The target is a cupin type-2 domain-containing protein from unclassified Candidatus Bathyarchaeota.

Target sequence: MVSQDRESVFRRTDNKANATTDTTKIDFFEIHPNFKVRVVGNGSNMTMIYLIAQPGATLPEHKHPHEHLGYCLKGEGTFRIGDETYAIRKDHSFTIPPNIPHSLKITSKEEYVAIEVFSPSRPDLLRKTFKPEETK

Starting minibinder sequence: SPEETARQEAFALNILTTLRANYRYFTQQLAQAQANDNGSPESQELIQQAEDMLEETEGFYVEMQAALERIRAKRRRERQQ

Backbone model:
């Protein structure tokens, strides 16, 4: 399955240079009003994002086929996952199985910050990061 | 700059690679959902979700192929200047 074309692409990026990255230089984009993310990791099987949401913001109920894990770094919120409601705050984690409806409301006076991981990977999020029309 | 345009090409190729992996994944999910279809609303919803993901993945792939062609055309122009 692997071809010389794929190996040549990997060599172009220098294997050592891709082991870590300074994500503070990656632009945020909005996924919903008052919810912004940056993609901080992407592999063949997973995508990791850094999410910031404003006090009082609500991410409406939705679902997706991706398994969805997260870890709260700052702030507080109320998750509805399936038919159950959970408080989430600093150092809490969450697991949302594939295809389970969920929503999030930010209940803290400070920003809510979380790391979230999806499997399989989310190229739709990568596309939001890619801006060919704005660069020459 | 030629360096930035080269980085854009590499990024577009990375997205296309990710989309090919996604397409394979959701093709397998659709096959599994169809094999497990018992007529229930739940089983039919899984089929529909996999179909929607495949359609979305194909649309993104076409979009990214077009973007790659524009980037490659820009690289050709930069080499001619």
């Amino acid at each position: 399955m692997v071809s010389q074309d794929r190996e040549s692409v990997f060599r172009r990026t220098d294997n050592k240079a891709n082991a870590t990255t300074d994500t503070t230089k990656i632009d945020f984009f909005e996924i919903h009003p008052n919810f912004k993310v940056r993609v901080v990791g992407n592999g063949s099987n997973m995508t990791m994002i850094y999410l910031i949401a404003q006090p009082g913001a609500t991410l409406p109920e939705h679902k997706h086929p991706h398994e969805h894990l997260g870890y709260c770094l700052k702030g507080e919120g109320t998750f509805r996952i399936g038919d159950e409601t959970y408080a989430i705050r600093k150092d809490h984690s969450f697991t949302i199985p594939p295809n389970i409806p969920h929503s999030l409301k930010i209940t803290s006076k400070e920003e809510y910050v979380a790391i979230e991981v999806f499997s399989p990977s989310r190229p739709d999020l990568l596309r939001k990061t890619f801006k060919p029309e704005e660069t020459k | 700059s030629p360096e930035e345009t080269a980085r854009q090409e590499a990024f577009a190729l990375n997205i296309l690679t990710t989309l090919r992996a996604n397409y394979r994944y959701f093709t397998q999910q659709l096959a599994q959902a169809q094999a497990n279809d018992n007529g229930s609303p739940e089983s039919q919803e899984l089929i529909q979700q996999a179909e929607d993901m495949l359609e979305e993945t194909e649309g993104f792939y076409v979009e990214m192929q077009a973007a790659l062609e524009r980037i490659r055309a820009k690289r050709r122009r930069e080499r001619q200047q």

All structures and binding effects described here were predicted by computation, and none was measured.

## Design 1: I15K and E63Q

The starting binder was the first template, meaning the best design so far. Its I15, in helix 1, packed against target L126 and F130, while E63, in helix 2, formed a salt bridge with target R127. Predicted binding was far weaker after the swaps, and no reliable binding pose emerged. Placing charge on a hydrophobic patch and removing a salt bridge were both plausible causes.

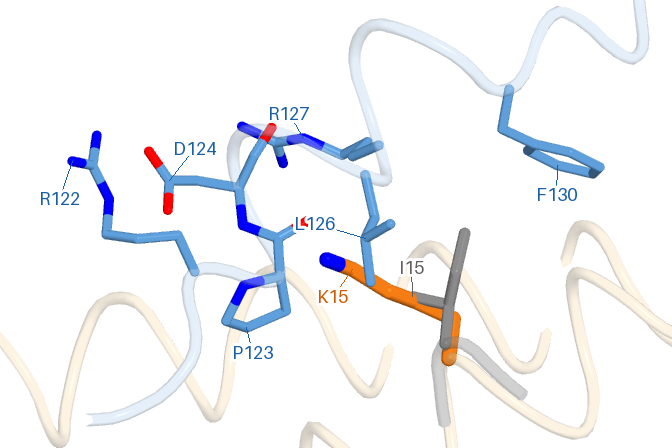
I15K overlaid on the template's pose, with the old side chain gray, the new one orange, and target residues, including L126, R127 and F130, blue. Each close-up shows one of several predicted models, with close polar atoms joined by dashes; the text counts only contacts that most of the models share.

## Design 2: G59E and M64V

In helix 2, G59 had no stable target contact, and M64 lay against target F130. This design was predicted to bind more tightly and became the template. V64 kept the F130 contact, binder F60 joined it there, and E59 grazed target R127. Replacing glycine may have steadied the helix, or valine may have made room for F60.

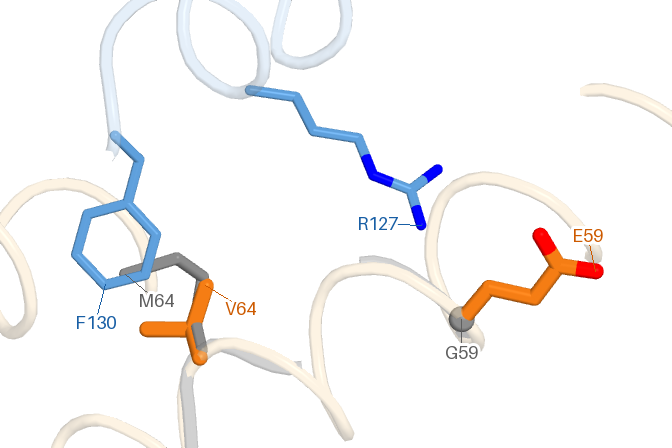
G59E and M64V by target R127 and F130, with the old binder overlaid on the new pose.

## Design 3: A10T and L13E

In helix 1, A10 made no lasting contact, and L13 only brushed target N15. Predicted binding was essentially unchanged, so the template stayed. Neither new residue engaged the target. Elsewhere, the binder gained contacts with target D124 and R127 and lost some with P123, changes that may have offset each other.

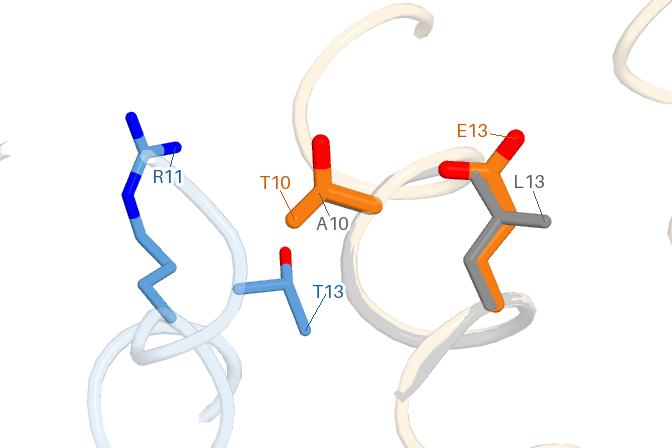
A10T and L13E near target R11 and T13, with the old binder overlaid on the new pose.

## Design 4: I15R and F26L

Binder I15 rested on target F130, and F26 spanned target P65 and P120. The pair was predicted to impair binding severely. R15 still reached F130, but L26 kept only P120, and the pose shifted, pulling binder A12 off F130 and L19 off P123. Leucine may have been too small to span both prolines, and a positive charge at position 15 was again suspect.

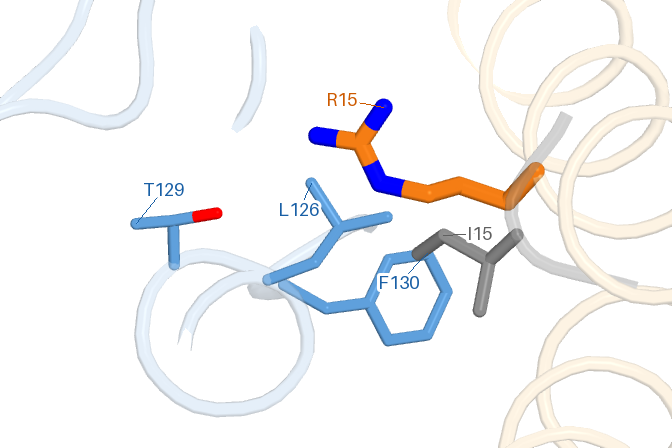
I15R beside target L126, T129 and F130.

## Design 5: Q49D and E59D

Binder Q49 packed against target P65 and hydrogen-bonded to N99, while E59 skimmed target R127. The design underperformed in silico. D49 retained only a faint contact with N99, and D59 had no stable partner. Both swaps shortened a side chain, and the lost reach at position 49 seemed the likelier cost.

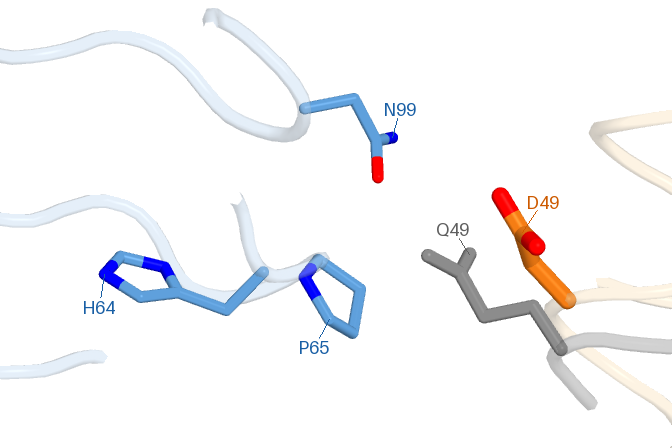
Q49D beside target H64, P65 and N99.

## Design 6: N14F and F26M

Binder N14 hydrogen-bonded to target N42, and F26 covered target P65 and P120. This design was predicted to bind much more weakly, and it could not be placed on the target with confidence. Phenylalanine's side chain could not supply the hydrogen bond, and methionine lacked the flat aromatic face that suits proline rings. Either loss could have been responsible.

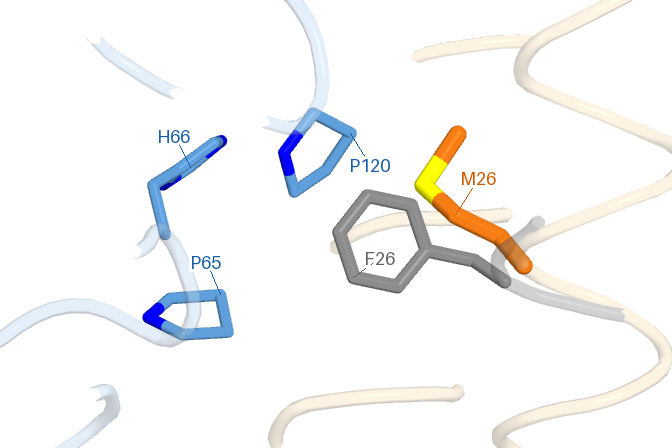
F26M overlaid on the template's pose, near target P65, H66 and P120.

## Design 7: E4K and Q65S

Neither E4 in helix 1 nor Q65 in helix 2 touched the target consistently in the template. The design performed about as well in silico and was not kept. K4 and S65 also stayed clear of the target, which probably explained why even a charge reversal was tolerated.

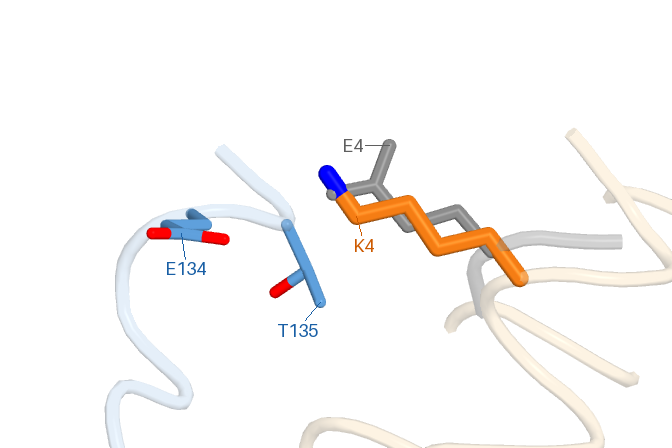
E4K near target E134 and T135.

## Design 8: T27Q and F60V

Binder T27 had no regular partner, whereas F60 packed against target P123, R127 and F130. Predicted binding was weaker. Q27 made no stable contact, and V60 kept P123 and R127 but lost F130. The pose shifted, and binder A67 left target P132. This rearrangement, perhaps prompted by the branched valine, may have mattered more than the smaller size of the side chain.

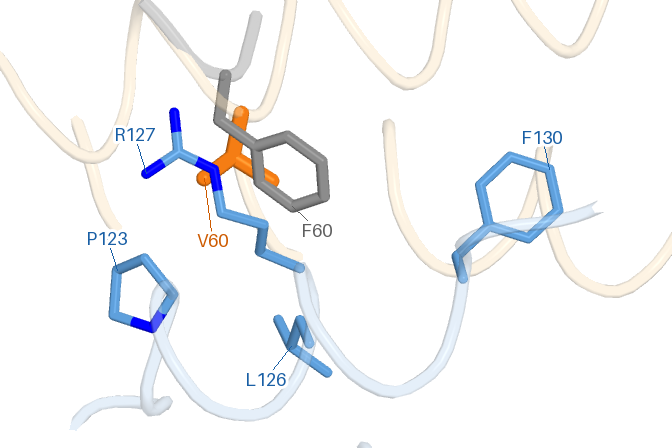
F60V among target P123, L126, R127 and F130.

## Design 9: F26M and F60W

These swaps replaced two binder phenylalanines, F26 on target P65 and P120, and F60 on target P123, R127 and F130. The design underperformed by a wide margin in silico, yielding no trustworthy pose. Tryptophan might have crowded its site, but F26M had also been present in design 6, making the loss of that ring the common thread.

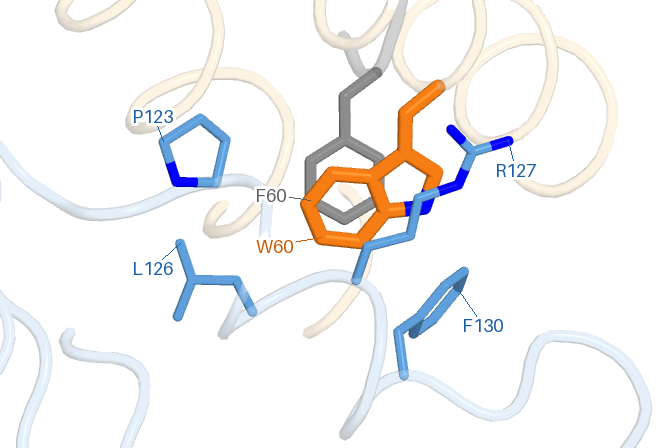
F60W among target P123, L126, R127 and F130.

## Design 10: T17I and Q65L

Binder T17 lightly touched target N15 and S44, and Q65 had no partner. The swaps left predicted binding about the same and were dropped. I17 only grazed S44, and L65 stayed out of contact. The added hydrophobic groups apparently found little target surface to cover.

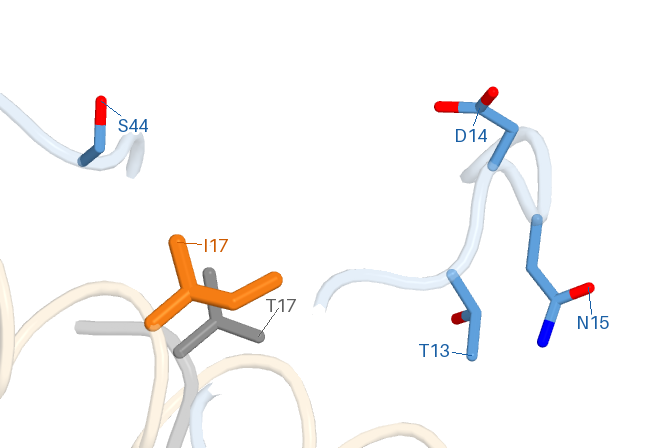
T17I near target T13, D14, N15 and S44.

## Design 11: F60G and E63D

Binder F60 lay across target P123, R127 and F130, next to the salt bridge from binder E63 to R127. The design was predicted to bind about as tightly as the template, which was retained. G60 hardly met R127, but D63 preserved the salt bridge. Binder I15 and V64 now packed against R127, and I71 took over from V64 on F130. Neighbors thus seemed able to compensate for the missing ring.

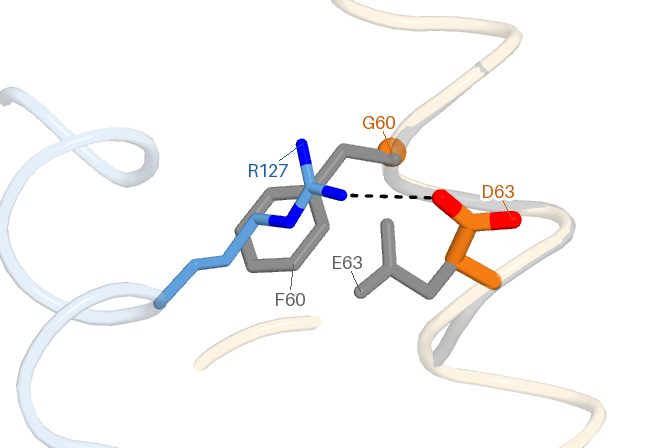
F60G and E63D by target R127, with the old binder overlaid on the new pose.

## Design 12: T18N and R20K

In helix 1, T18 hydrogen-bonded to target N42, and R20 leaned on target V9. The swaps were predicted to impair binding. N18 kept the N42 bond and added one to the backbone of target G43, while K20 lost V9 and just reached target E7. The extra hydrogen bond did not ensure a gain, perhaps because asparagine crowded the loop or because the V9 packing was missed.

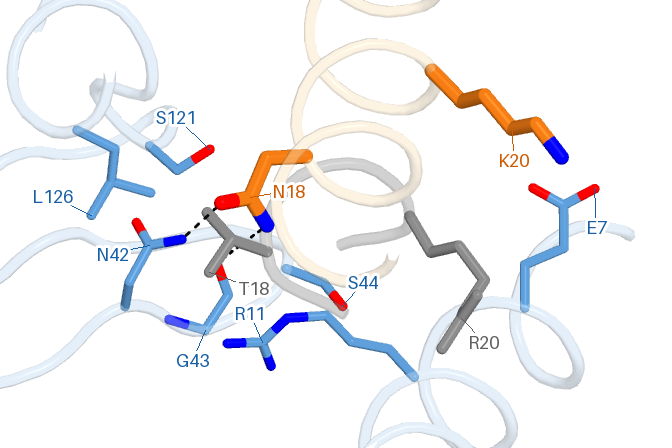
T18N and R20K with target residues including E7, N42, G43 and S44.

## Design 13: L19E and Y25E

Binder L19 sat on target P123, and Y25 on target P120. Predicted binding was much weaker, with no dependable pose. Proline rings offer nonpolar surface and no partner for a carboxylate, so either glutamate could have paid the cost of shedding water with little return.

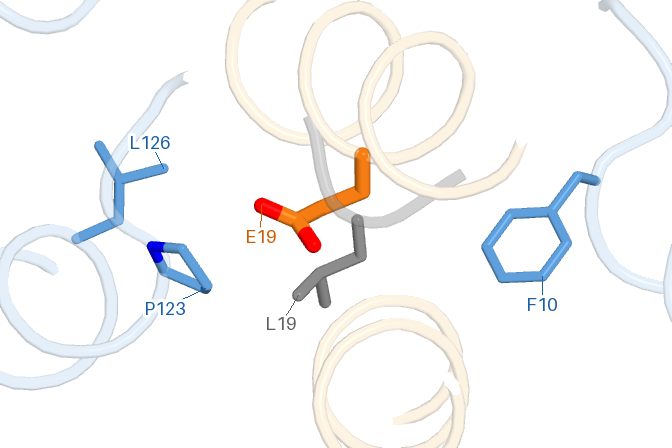
L19E near target F10, P123 and L126.

## Design 14: L13R and Q49N

Binder L13 made marginal contact with target N15, while Q49 packed on target P65 and hydrogen-bonded to N99. The design was predicted to bind more weakly. The pose moved, R13 found no partner, and N49 only brushed N99. Asparagine kept the amide but was one carbon shorter, suggesting, as in design 5, that length mattered here.

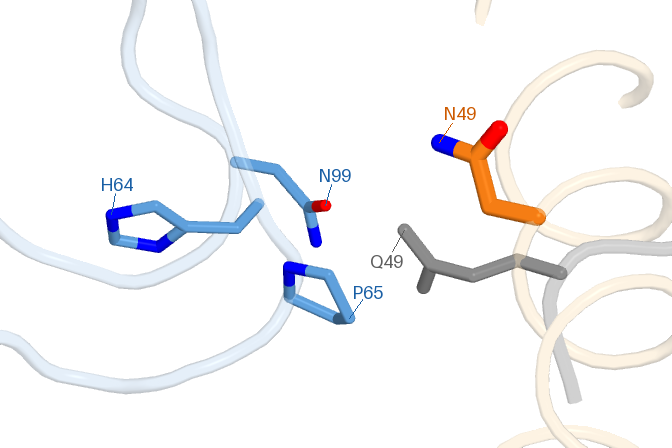
Q49N beside target H64, P65 and N99.

## Design 15: F11Q and M53E

F11 in helix 1 packed against target F130, and M53 in helix 2 against target P65. The design outperformed the template in silico and replaced it. Q11 and E53 kept those same partners, though binder F60 lost target P123. The contacts did not explain the gain, but they showed that long polar side chains could serve at these positions, presumably packing through their methylene groups.

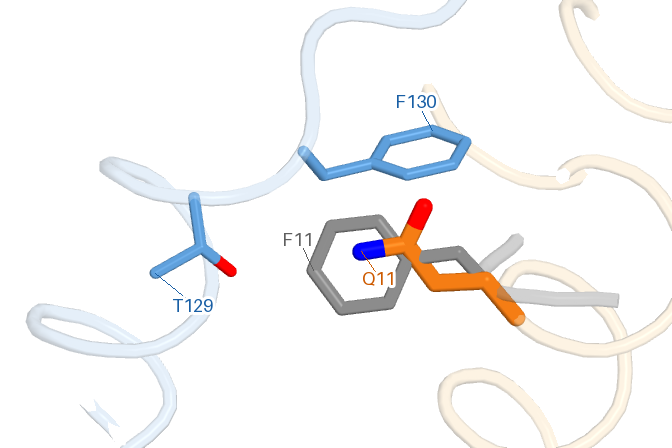
F11Q beside target T129 and F130.

## Design 16: A12E and T18I

Binder A12 touched target F130. In this template, T18 hydrogen-bonded to target N42 and the G43 backbone and packed against L126. The pair was predicted to impair binding greatly. The pose shifted, with E12 forming a salt bridge to target R127 and I18 packing on P123 without either hydrogen bond. Binder Q11 and I15 also left F130. Larger side chains at two close-fitting positions probably displaced helix 1.

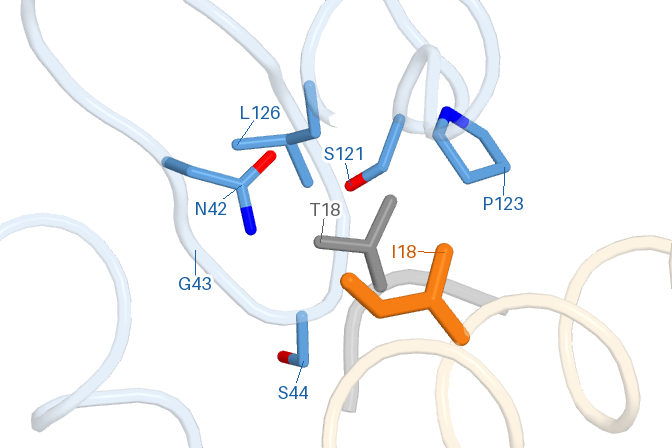
T18I among target N42, G43, S44, S121, P123 and L126.

## Design 17: T18S and E56F

Binder T18 again began with its contacts to target N42, G43 and L126. E56, in helix 2, packed against target D124 and hydrogen-bonded to its backbone, but also brought two negative charges together. Predicted binding was stronger, and this design became the template.

F56 packed against target P123, D124 and R127. S18 touched N42, G43, S44 and S121 only lightly, while binder N14 gained a hydrogen bond to N42. Phenylalanine plausibly relieved repulsion while adding packing, and serine may have eased the fit against the loop, though neither swap was tested alone.

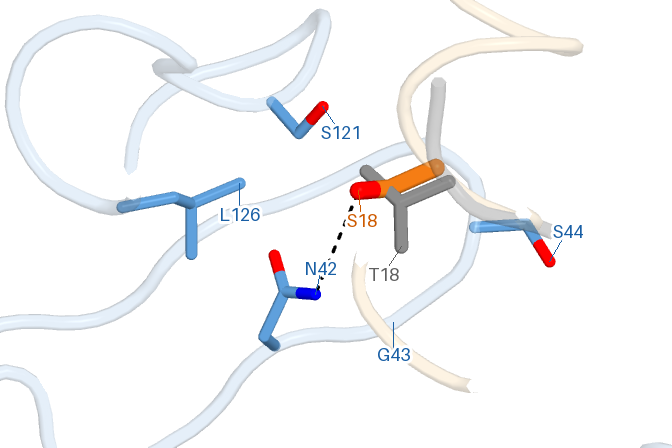
T18S among target N42, G43, S44, S121 and L126.

## Design 18: Q8L and A21N

In helix 1, Q8 glanced off target F130 and E133, and A21 packed against target S44. Predicted binding barely changed, so the template stood. L8 packed on target T135, and N21 hydrogen-bonded to N45 and the S44 backbone. Binder A67 gained target P132, but N22 lost P123, so gains and losses may have balanced.

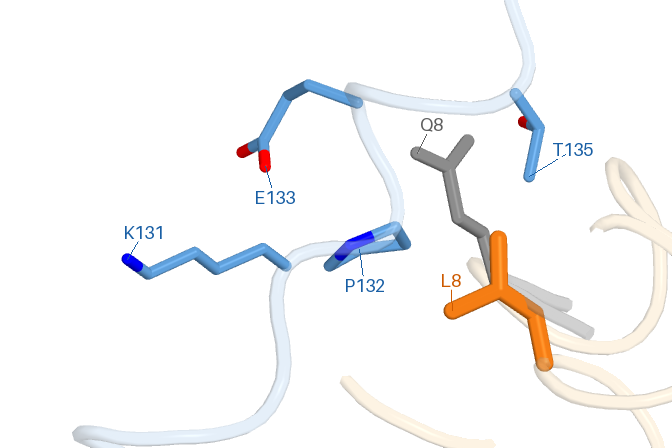
Q8L near target K131, P132, E133 and T135.

## Design 19: R7A and A21N

Binder R7 had no persistent target contact, and A21 rested against target S44. The design matched the template in silico and was not adopted. A7 stayed out of contact, while N21 formed the same two hydrogen bonds and binder N22 again lost target P123. The repetition suggested that A21N traded one interaction for another.

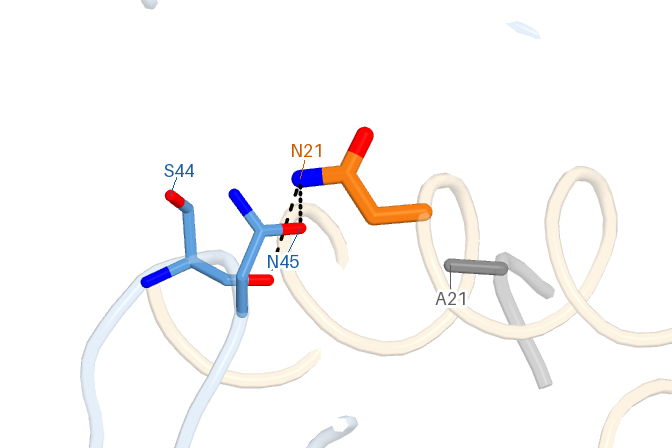
A21N beside target S44 and N45.

## What the predictions favored

Design 17 was the best overall, carrying F11Q, T18S, M53E, E56F, G59E and M64V. It was predicted to bind far more tightly than the starting binder, with a confidently modelled interface.

Final sequence: SPEETARQEAQALNILTSLRANYRYFTQQLAQAQANDNGSPESQELIQQAEDELEFTEEFYVEVQAALERIRAKRRRERQQ

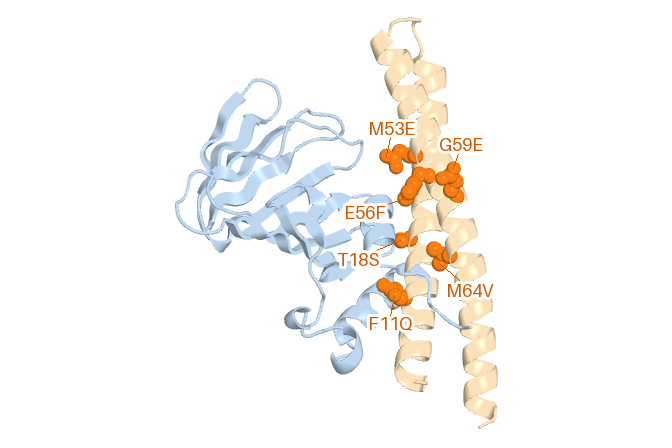
The final complex, with the target pale blue, the binder pale orange, and side chains that differ from the start as orange spheres.

Because swaps came in pairs, the preferences at single positions remained inferences. The predictions favored nonpolar cover for the target's prolines: binder F26 across P65 and P120, Y25 on P120, L19 on P123, and F56 on P123 beside D124 and R127. Target F130 was best served by a small residue at binder position 12 and hydrophobic ones at 15 and 64, while glutamine sufficed at 11. Position 60 was less clear, since glycine was tolerated but the valine and tryptophan designs fared worse.

The favored polar contacts joined binder N14 to target N42, N22 to S121, and a full-length Q49 to N99, with a small serine at 18 beside the N42 loop. Salt bridges linked binder E45 to target K63, R70 to E133, and an acidic residue at 63 to R127.

The predictions argued against charge at binder positions 15, 19 and 25, losing the ring at 26, shortening 49, enlarging 12 or 18, and leaving an acid at 56 next to target D124.